The starting design is an 81-residue minibinder that lays two helices against alkyl hydroperoxide reductase AhpD from Bacillota. All structures and binding outcomes described here are computed, and none has been measured.

Target sequence: MPTVRAIPDAEATPEVRQMFAQLKEQFGEVPPPMRAMANHPAYLKMVLGKMQTVMGSEVLDQKTKLAVAFAVSVLNNCEMCITQYGNQLHEAGFTDEQIVEIAAVIDLVGSMNHFNNGMLIKPGK

Starting binder sequence: NEEVRAALGYFIRRLAQAIQRRRNAIAWHRRLRRLAREYAGDGEYGDAYAYVLRLIAARIRLYAMQIRRYARRVRELRRQL

Computed backbone of the complex, before any changes:
């Protein structure tokens, strides 16, 4: 059961409806997280701005951002985000072999994190 | 005019990216549809493939809309030069 109500189009304020229209144009639908965020219109507006800034910037190439987003999603066990960013990796031109290599890096580093945490290993000690 | 040229370059790159992503998304959708047919007798996979195919279809529509939006922006900026 979702923690908060997902705001449907019919219940959206005029400002939220404009944001929903923008999301439909940009994503083809209003993604489920955005309907939950619409309970707080100011927060939704802030998140849209953050997405545009982070994903629109060219300081870091898009393939790198997608690999990072996928890795964060895997480590946080967010099935929705794993599915979305996994698809976006394919859409950006990553091969199956490359995606497996990303997962292999996650596995390698994650296992080292578990070992270090278990041994209470500290930097420079 | 330097600002207009920089904006034009940005949107040309975004347009090219959206075109490539749409093409790749269509190819990925076809590949998953083939896999879904191969596993058609496995009810466990049927629902999972249907869900993912819907997500990819939505993203194909997204890229199509981005292409139209970025192409319009490129045309507008070119008129300023």
């Amino acid at each position: 059961m979702p923690t908060v109500r997902a705001i449907p189009d019919a219940e959206a304020t005029p400002e939220v409806r404009q944001m929903f229209a923008q999301l439909k144009e940009q994503f083809g639908e209003v993604p489920p997280p955005m309907r939950a965020m619409a309970n707080h219109p100011a927060y939704l507006k802030m998140v849209l701005g953050k997405m545009q800034t982070v994903m629109g910037s060219e300081v870091l190439d898009q393939k790198t951002k997608l690999a990072v987003a996928f890795a964060v999603s895997v480590l946080n066990n967010c099935e929705m985000c794993i599915t979305q960013y996994g698809n976006q990796l394919h859409e950006a031109g990553f091969t199956d072999e490359q995606i497996v290599e990303i997962a292999a890096v996650i596995d390698l580093v994650g296992s080292m994190n578990h070992f270090n945490n278990g041994m209470l290993i500290k930097p420079g000690k | 005019n330097e600002e207009v040229r920089a904006a034009l370059g940005y949107f040309i790159r975004r347009l090219a990216q959206a075109i490539q992503r749409r093409r790749n998304a269509i190819a990925w959708h076809r590949r998953l549809r083939r896999l879904a047919r191969e596993y058609a007798g496995d009810g466990e996979y049927g629902d999972a493939y249907a869900y993912v195919l819907r997500l990819i279809a939505a993203r194909i529509r997204l890229y199509a809309m981005q292409i139209r939006r970025y192409a319009r922006r490129v045309r507008e900026l070119r008129r300023q030069l």

The binder's first helix runs from target Gly56 and Glu58 past Gln62 to Glu91 and Asp96. Its second helix meets target Asn87, Gln88 and Glu91, as well as the helix end formed by target Glu25 to Phe27. Each trial mutates the best binder so far, called the template.

The first trial puts glycine in place of Leu62, and relative to the template the variant is predicted to bind better. The second-helix leucine rests against target Gln26 and Phe27, whereas glycine only grazes that region. Binder Arg61 and Gln66 gain hydrogen bonds to the backbone of target Gly28 and Gln26, respectively, and binder Arg21 reaches target Ala92. Removing bulk may let the helix settle closer. The mutation is kept.

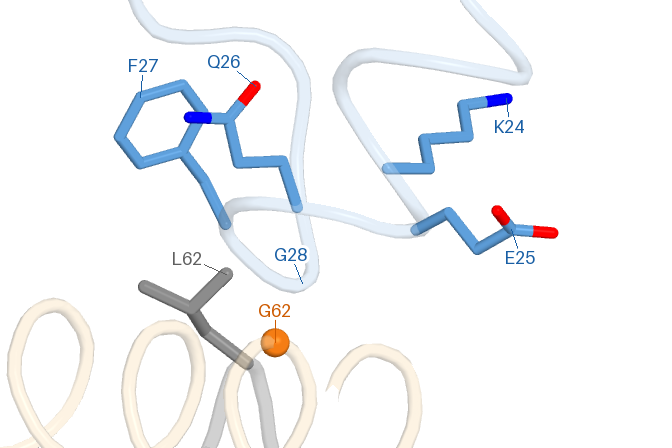
Glycine in place of Leu62 beside target Lys24 to Gly28, with the old side chain gray, the new residue orange and target residues blue. Each close-up shows one of several predicted models, with close polar atoms joined by dashes; the discussion ignores those that don't recur across predictions.

With phenylalanine in place of Arg21, the next variant is predicted to perform better than the template. Arginine at this first-helix position touches target Ala92, while the ring also lies against target Gln62 and Glu91, plausibly covering their nonpolar portions. Binder Gln17 and Arg69 also pick up packing against target Gln62 and Glu25, respectively. Phe21 is carried forward.

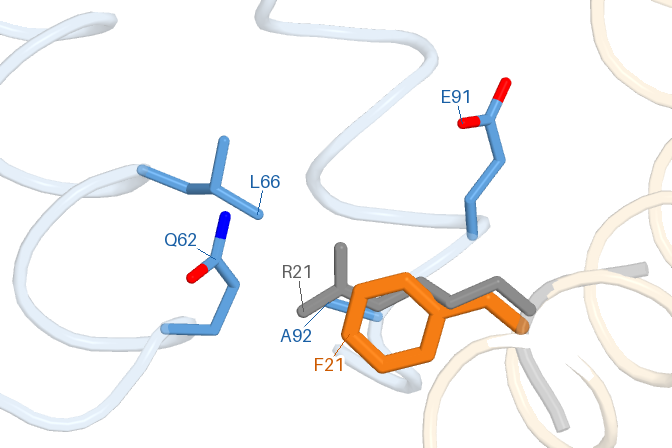
Phenylalanine in place of Arg21, with target Gln62, Leu66, Glu91 and Ala92.

Once lysine stands in place of Arg69, the binder is expected to grip about as tightly as the template. Arginine forms a salt bridge with target Glu25, which lysine hardly reaches. Either that bridge adds little or a nearby positive charge suffices. The template is unchanged.

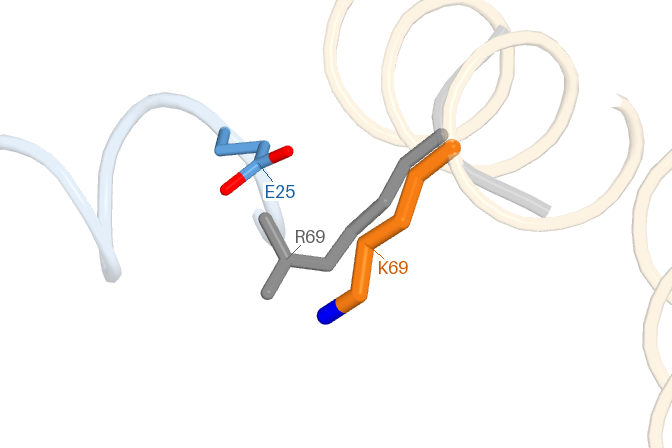
Lysine in place of Arg69, with target Glu25.

Glutamate in place of Arg13, set against the template, gives weaker predicted binding. The salt bridge to target Glu58 disappears, and the new carboxylate may be repelled by that residue. Binder Tyr10 also loses its hold on target Gly56, as does binder Gln17 on target Gln62, suggesting that this end of the first helix loosens. Arg13 stays.

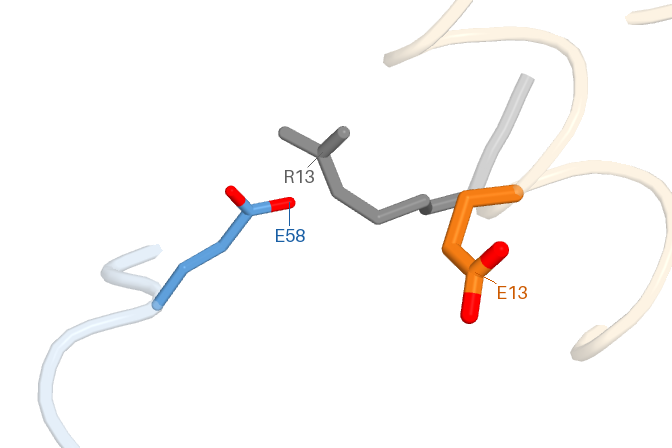
Glutamate in place of Arg13, with target Glu58.

Relative to the template, a variant with aspartate in place of Phe21 and methionine in place of Arg69 is predicted to bind far worse. The complex cannot be modelled reliably, so its new contacts are unknown. Aspartate would trade the ring for a negative charge near target Glu91, and methionine cannot form a salt bridge with target Glu25. The earlier tolerance of lysine at binder position 69 points toward the aspartate, though neither mutation is tested alone. Both are dropped.

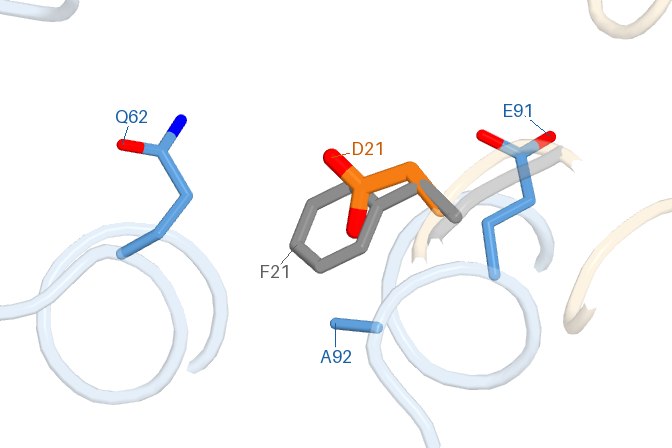
Aspartate in place of Phe21, laid onto the template's pose, with target Gln62, Glu91 and Ala92.

The variant with asparagine in place of Val52 and valine in place of Ile56 performs better than the template in the prediction. Both second-helix positions face target Asn87. Val52 only brushes it, whereas Asn52 makes a hydrogen bond, and the smaller Val56 preserves the packing of isoleucine. Pairing one amide with another is a plausible source of the gain, but reduced bulk may contribute too. Both mutations join the template.

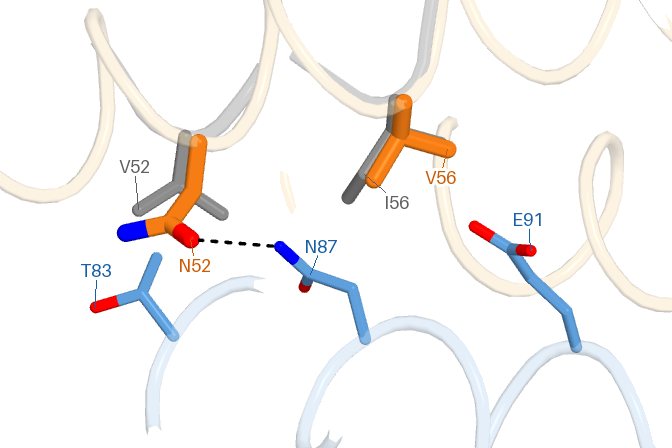
Asparagine in place of Val52 and valine in place of Ile56, with target Thr83, Asn87 and Glu91.

With tryptophan in place of Tyr39 and valine in place of Ala58, the binder is expected to hold on about as firmly as the template. Neither aromatic residue makes lasting contact with the target, and valine sits against target Gly28 and Glu29 as alanine does. The salt bridge from binder Arg54 to target Glu29 is lost at no evident net cost. Neither mutation is adopted.

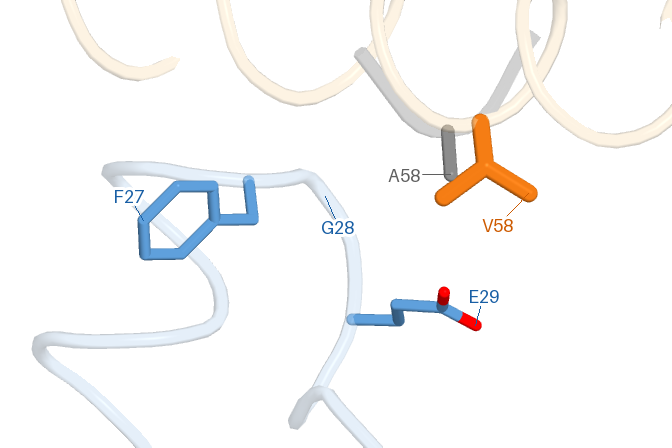
Valine in place of Ala58, with target Phe27, Gly28 and Glu29.

Lysine in place of Ala25 together with tyrosine in place of Arg31 gives far weaker computed binding than the template. In the template, Ala25 lies against target Glu91 and Arg31 pairs with target Asp96. The variant has no dependable placement. Lysine may be too long for the space, despite its complementary charge, and tyrosine gives up a salt bridge, but the two effects cannot be separated. The template stands.

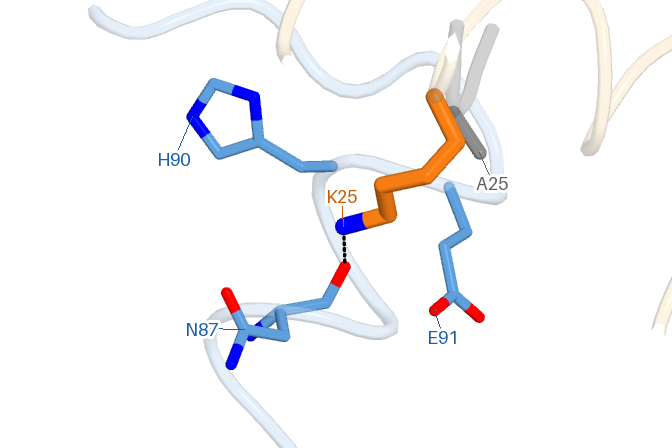
Lysine in place of Ala25, with target Asn87, His90 and Glu91.

A variant with lysine in place of Arg54 is expected to bind about as well as the template. Arginine forms a salt bridge with target Glu29, while lysine finds no steady partner, so this pairing with a target loop appears dispensable. The template keeps Arg54.

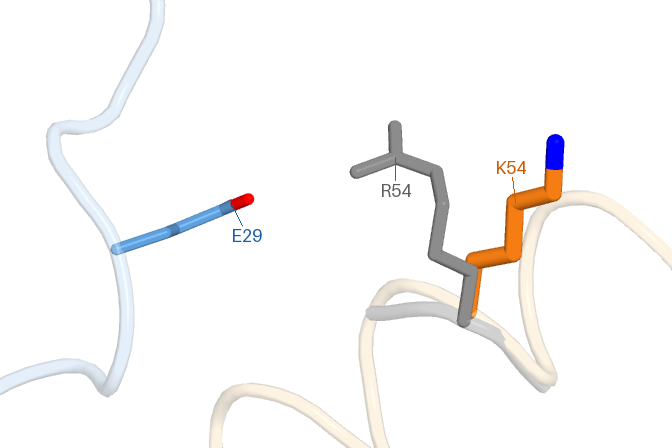
Lysine in place of Arg54, with target Glu29.

Carrying lysine in place of Ala25 and aspartate in place of Leu55, the next variant is predicted to perform far worse than the template. No trustworthy bound arrangement emerges. Leu55 lightly touches target Glu29, Thr83, Gln84 and Asn87, where an aspartate could be repelled by the glutamate or partly cut off from water. Lys25 now appears in two large losses, which supports crowding near target Glu91 without isolating it as the cause. Both mutations are discarded.

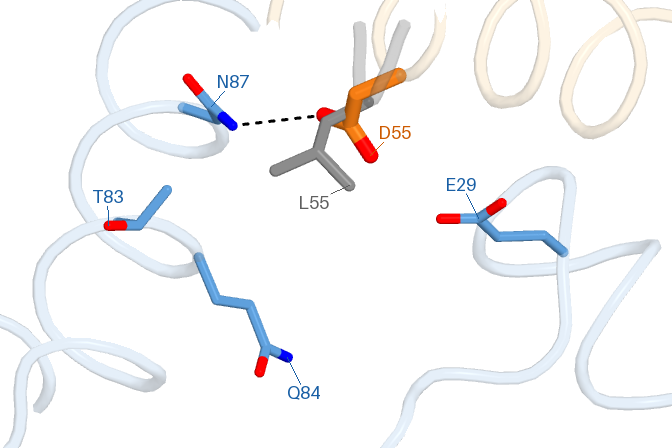
Aspartate in place of Leu55, with target Glu29, Thr83, Gln84 and Asn87.

Once glycine is in place of Arg13 and glutamine in place of Met65, the binder is expected to grip more loosely than the template. Glycine removes the salt bridge to target Glu58. Methionine rests on target Lys24 and Glu25, whereas glutamine keeps only Glu25 and adds a hydrogen bond to its backbone. Both replacements of Arg13 accompany a decline, so the missing bridge is a likely factor, although glutamine may share responsibility. Neither mutation is kept.

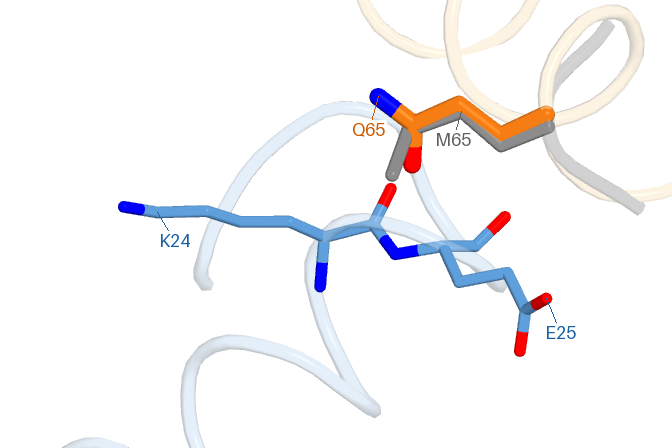
Glutamine in place of Met65, with target Lys24 and Glu25.

Threonine in place of Asn24 with phenylalanine in place of Leu55 yields weaker modelled binding than the template. Threonine still touches target Glu91 but lacks the hydrogen bond that asparagine makes to its backbone. Phenylalanine settles on target Thr83, and binder Arg54 parts from target Glu29. The lost hydrogen bond or the added bulk could explain the result, and the template is retained.

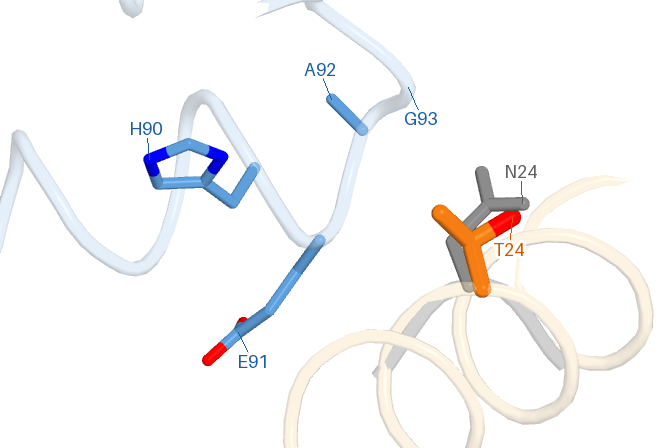
Threonine in place of Asn24, with target His90, Glu91, Ala92 and Gly93.

Relative to the template, arginine in place of Ala40 leaves predicted binding about the same. This position lies in a binder loop, and neither residue engages the target. The mutation is not carried forward.

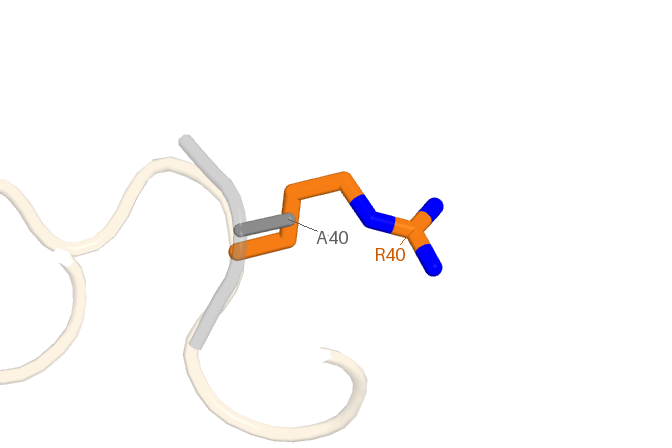
Arginine in place of Ala40, with no target residue near enough to be drawn.

The variant with serine in place of Arg61 is predicted to perform on par with the template. The short serine loses the hydrogen bond to the backbone of target Gly28. That bond appears together with binder Gly62, but it now seems unlikely to be the main reason glycine helps. Arg61 remains.

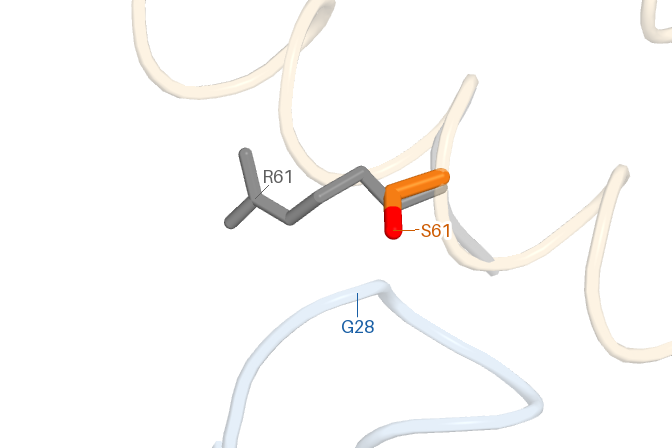
Serine in place of Arg61, with target Gly28.

With proline in place of Ala50 and valine in place of Ala58, the binder is expected to hold the target more loosely than the template does. Binder position 50 has no stable target contact before or after, valine stays against target Gly28 and Glu29, and binder Arg54 loses its salt bridge. Since the valine and that loss are tolerated in earlier trials, the likelier cause is proline, which lacks a backbone amide hydrogen and may distort the second helix. Both mutations are set aside.

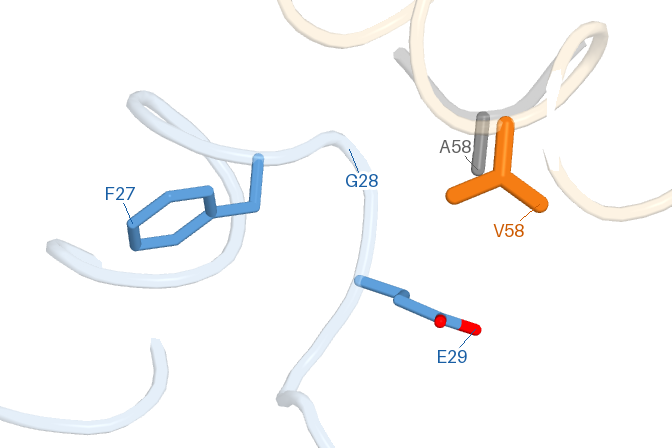
Valine in place of Ala58, beside target Phe27 to Glu29.

Valine in place of Ala58 combined with proline in place of Arg59 gives weaker predicted binding than the template. Arg59 lies along target Gln88 and forms a salt bridge with target Glu91, whereas proline merely rests against Glu91. Valine keeps the contacts of alanine, but binder Tyr10 loses packing on target Gly56 and binder Arg54 its bridge to target Glu29. Lost charge pairing and helix distortion are both plausible causes. Neither mutation is adopted.

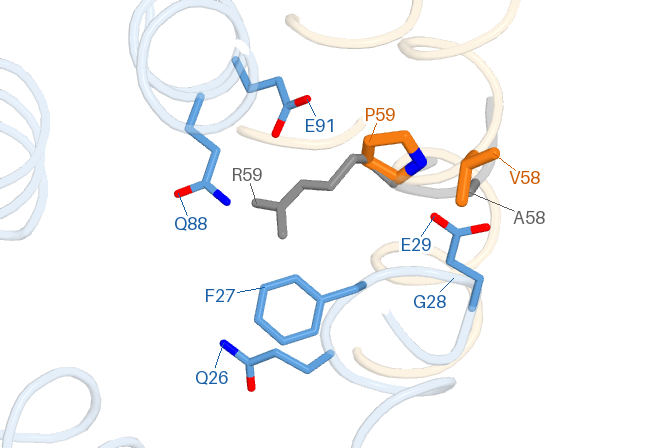
Valine in place of Ala58 and proline in place of Arg59, with target Gln26 to Glu29, Gln88 and Glu91.

The best design overall carries Phe21, Asn52, Val56 and Gly62. It is predicted to bind far better than the starting design, with a confidently modelled interface.

Final binder sequence: NEEVRAALGYFIRRLAQAIQFRRNAIAWHRRLRRLAREYAGDGEYGDAYAYNLRLVAARIRGYAMQIRRYARRVRELRRQL

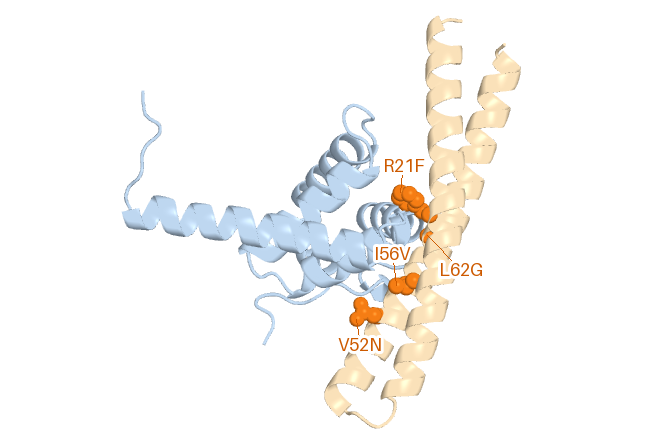
The whole final complex, with the target pale blue, the binder pale orange and side chains that differ from the start as orange spheres.

The predictions favor a binder that surrounds target Glu91, using an aromatic ring at position 21, a hydrogen-bonding asparagine at 24, a small residue at 25, arginine at 59 and tyrosine at 63. They also favor arginine at binder position 13 opposite target Glu58, asparagine at 52 with valine at 56 against target Asn87, and glycine at 62, where the helix passes target Gln26 and Phe27. Of these choices, only those at binder positions 13, 21 and 62 rest on single mutations. Binder Tyr10, Trp28 and Tyr63 make modelled hydrogen bonds but are never varied, and binder Arg31, which pairs with target Asp96, changes only alongside Ala25.

Binder positions 40, 54, 61 and 69 tolerate the single replacements tried, as do 39 and 58 when changed together. The predictions argue against acidic residues facing this glutamate-rich surface, a long side chain at binder position 25 and proline within the second helix.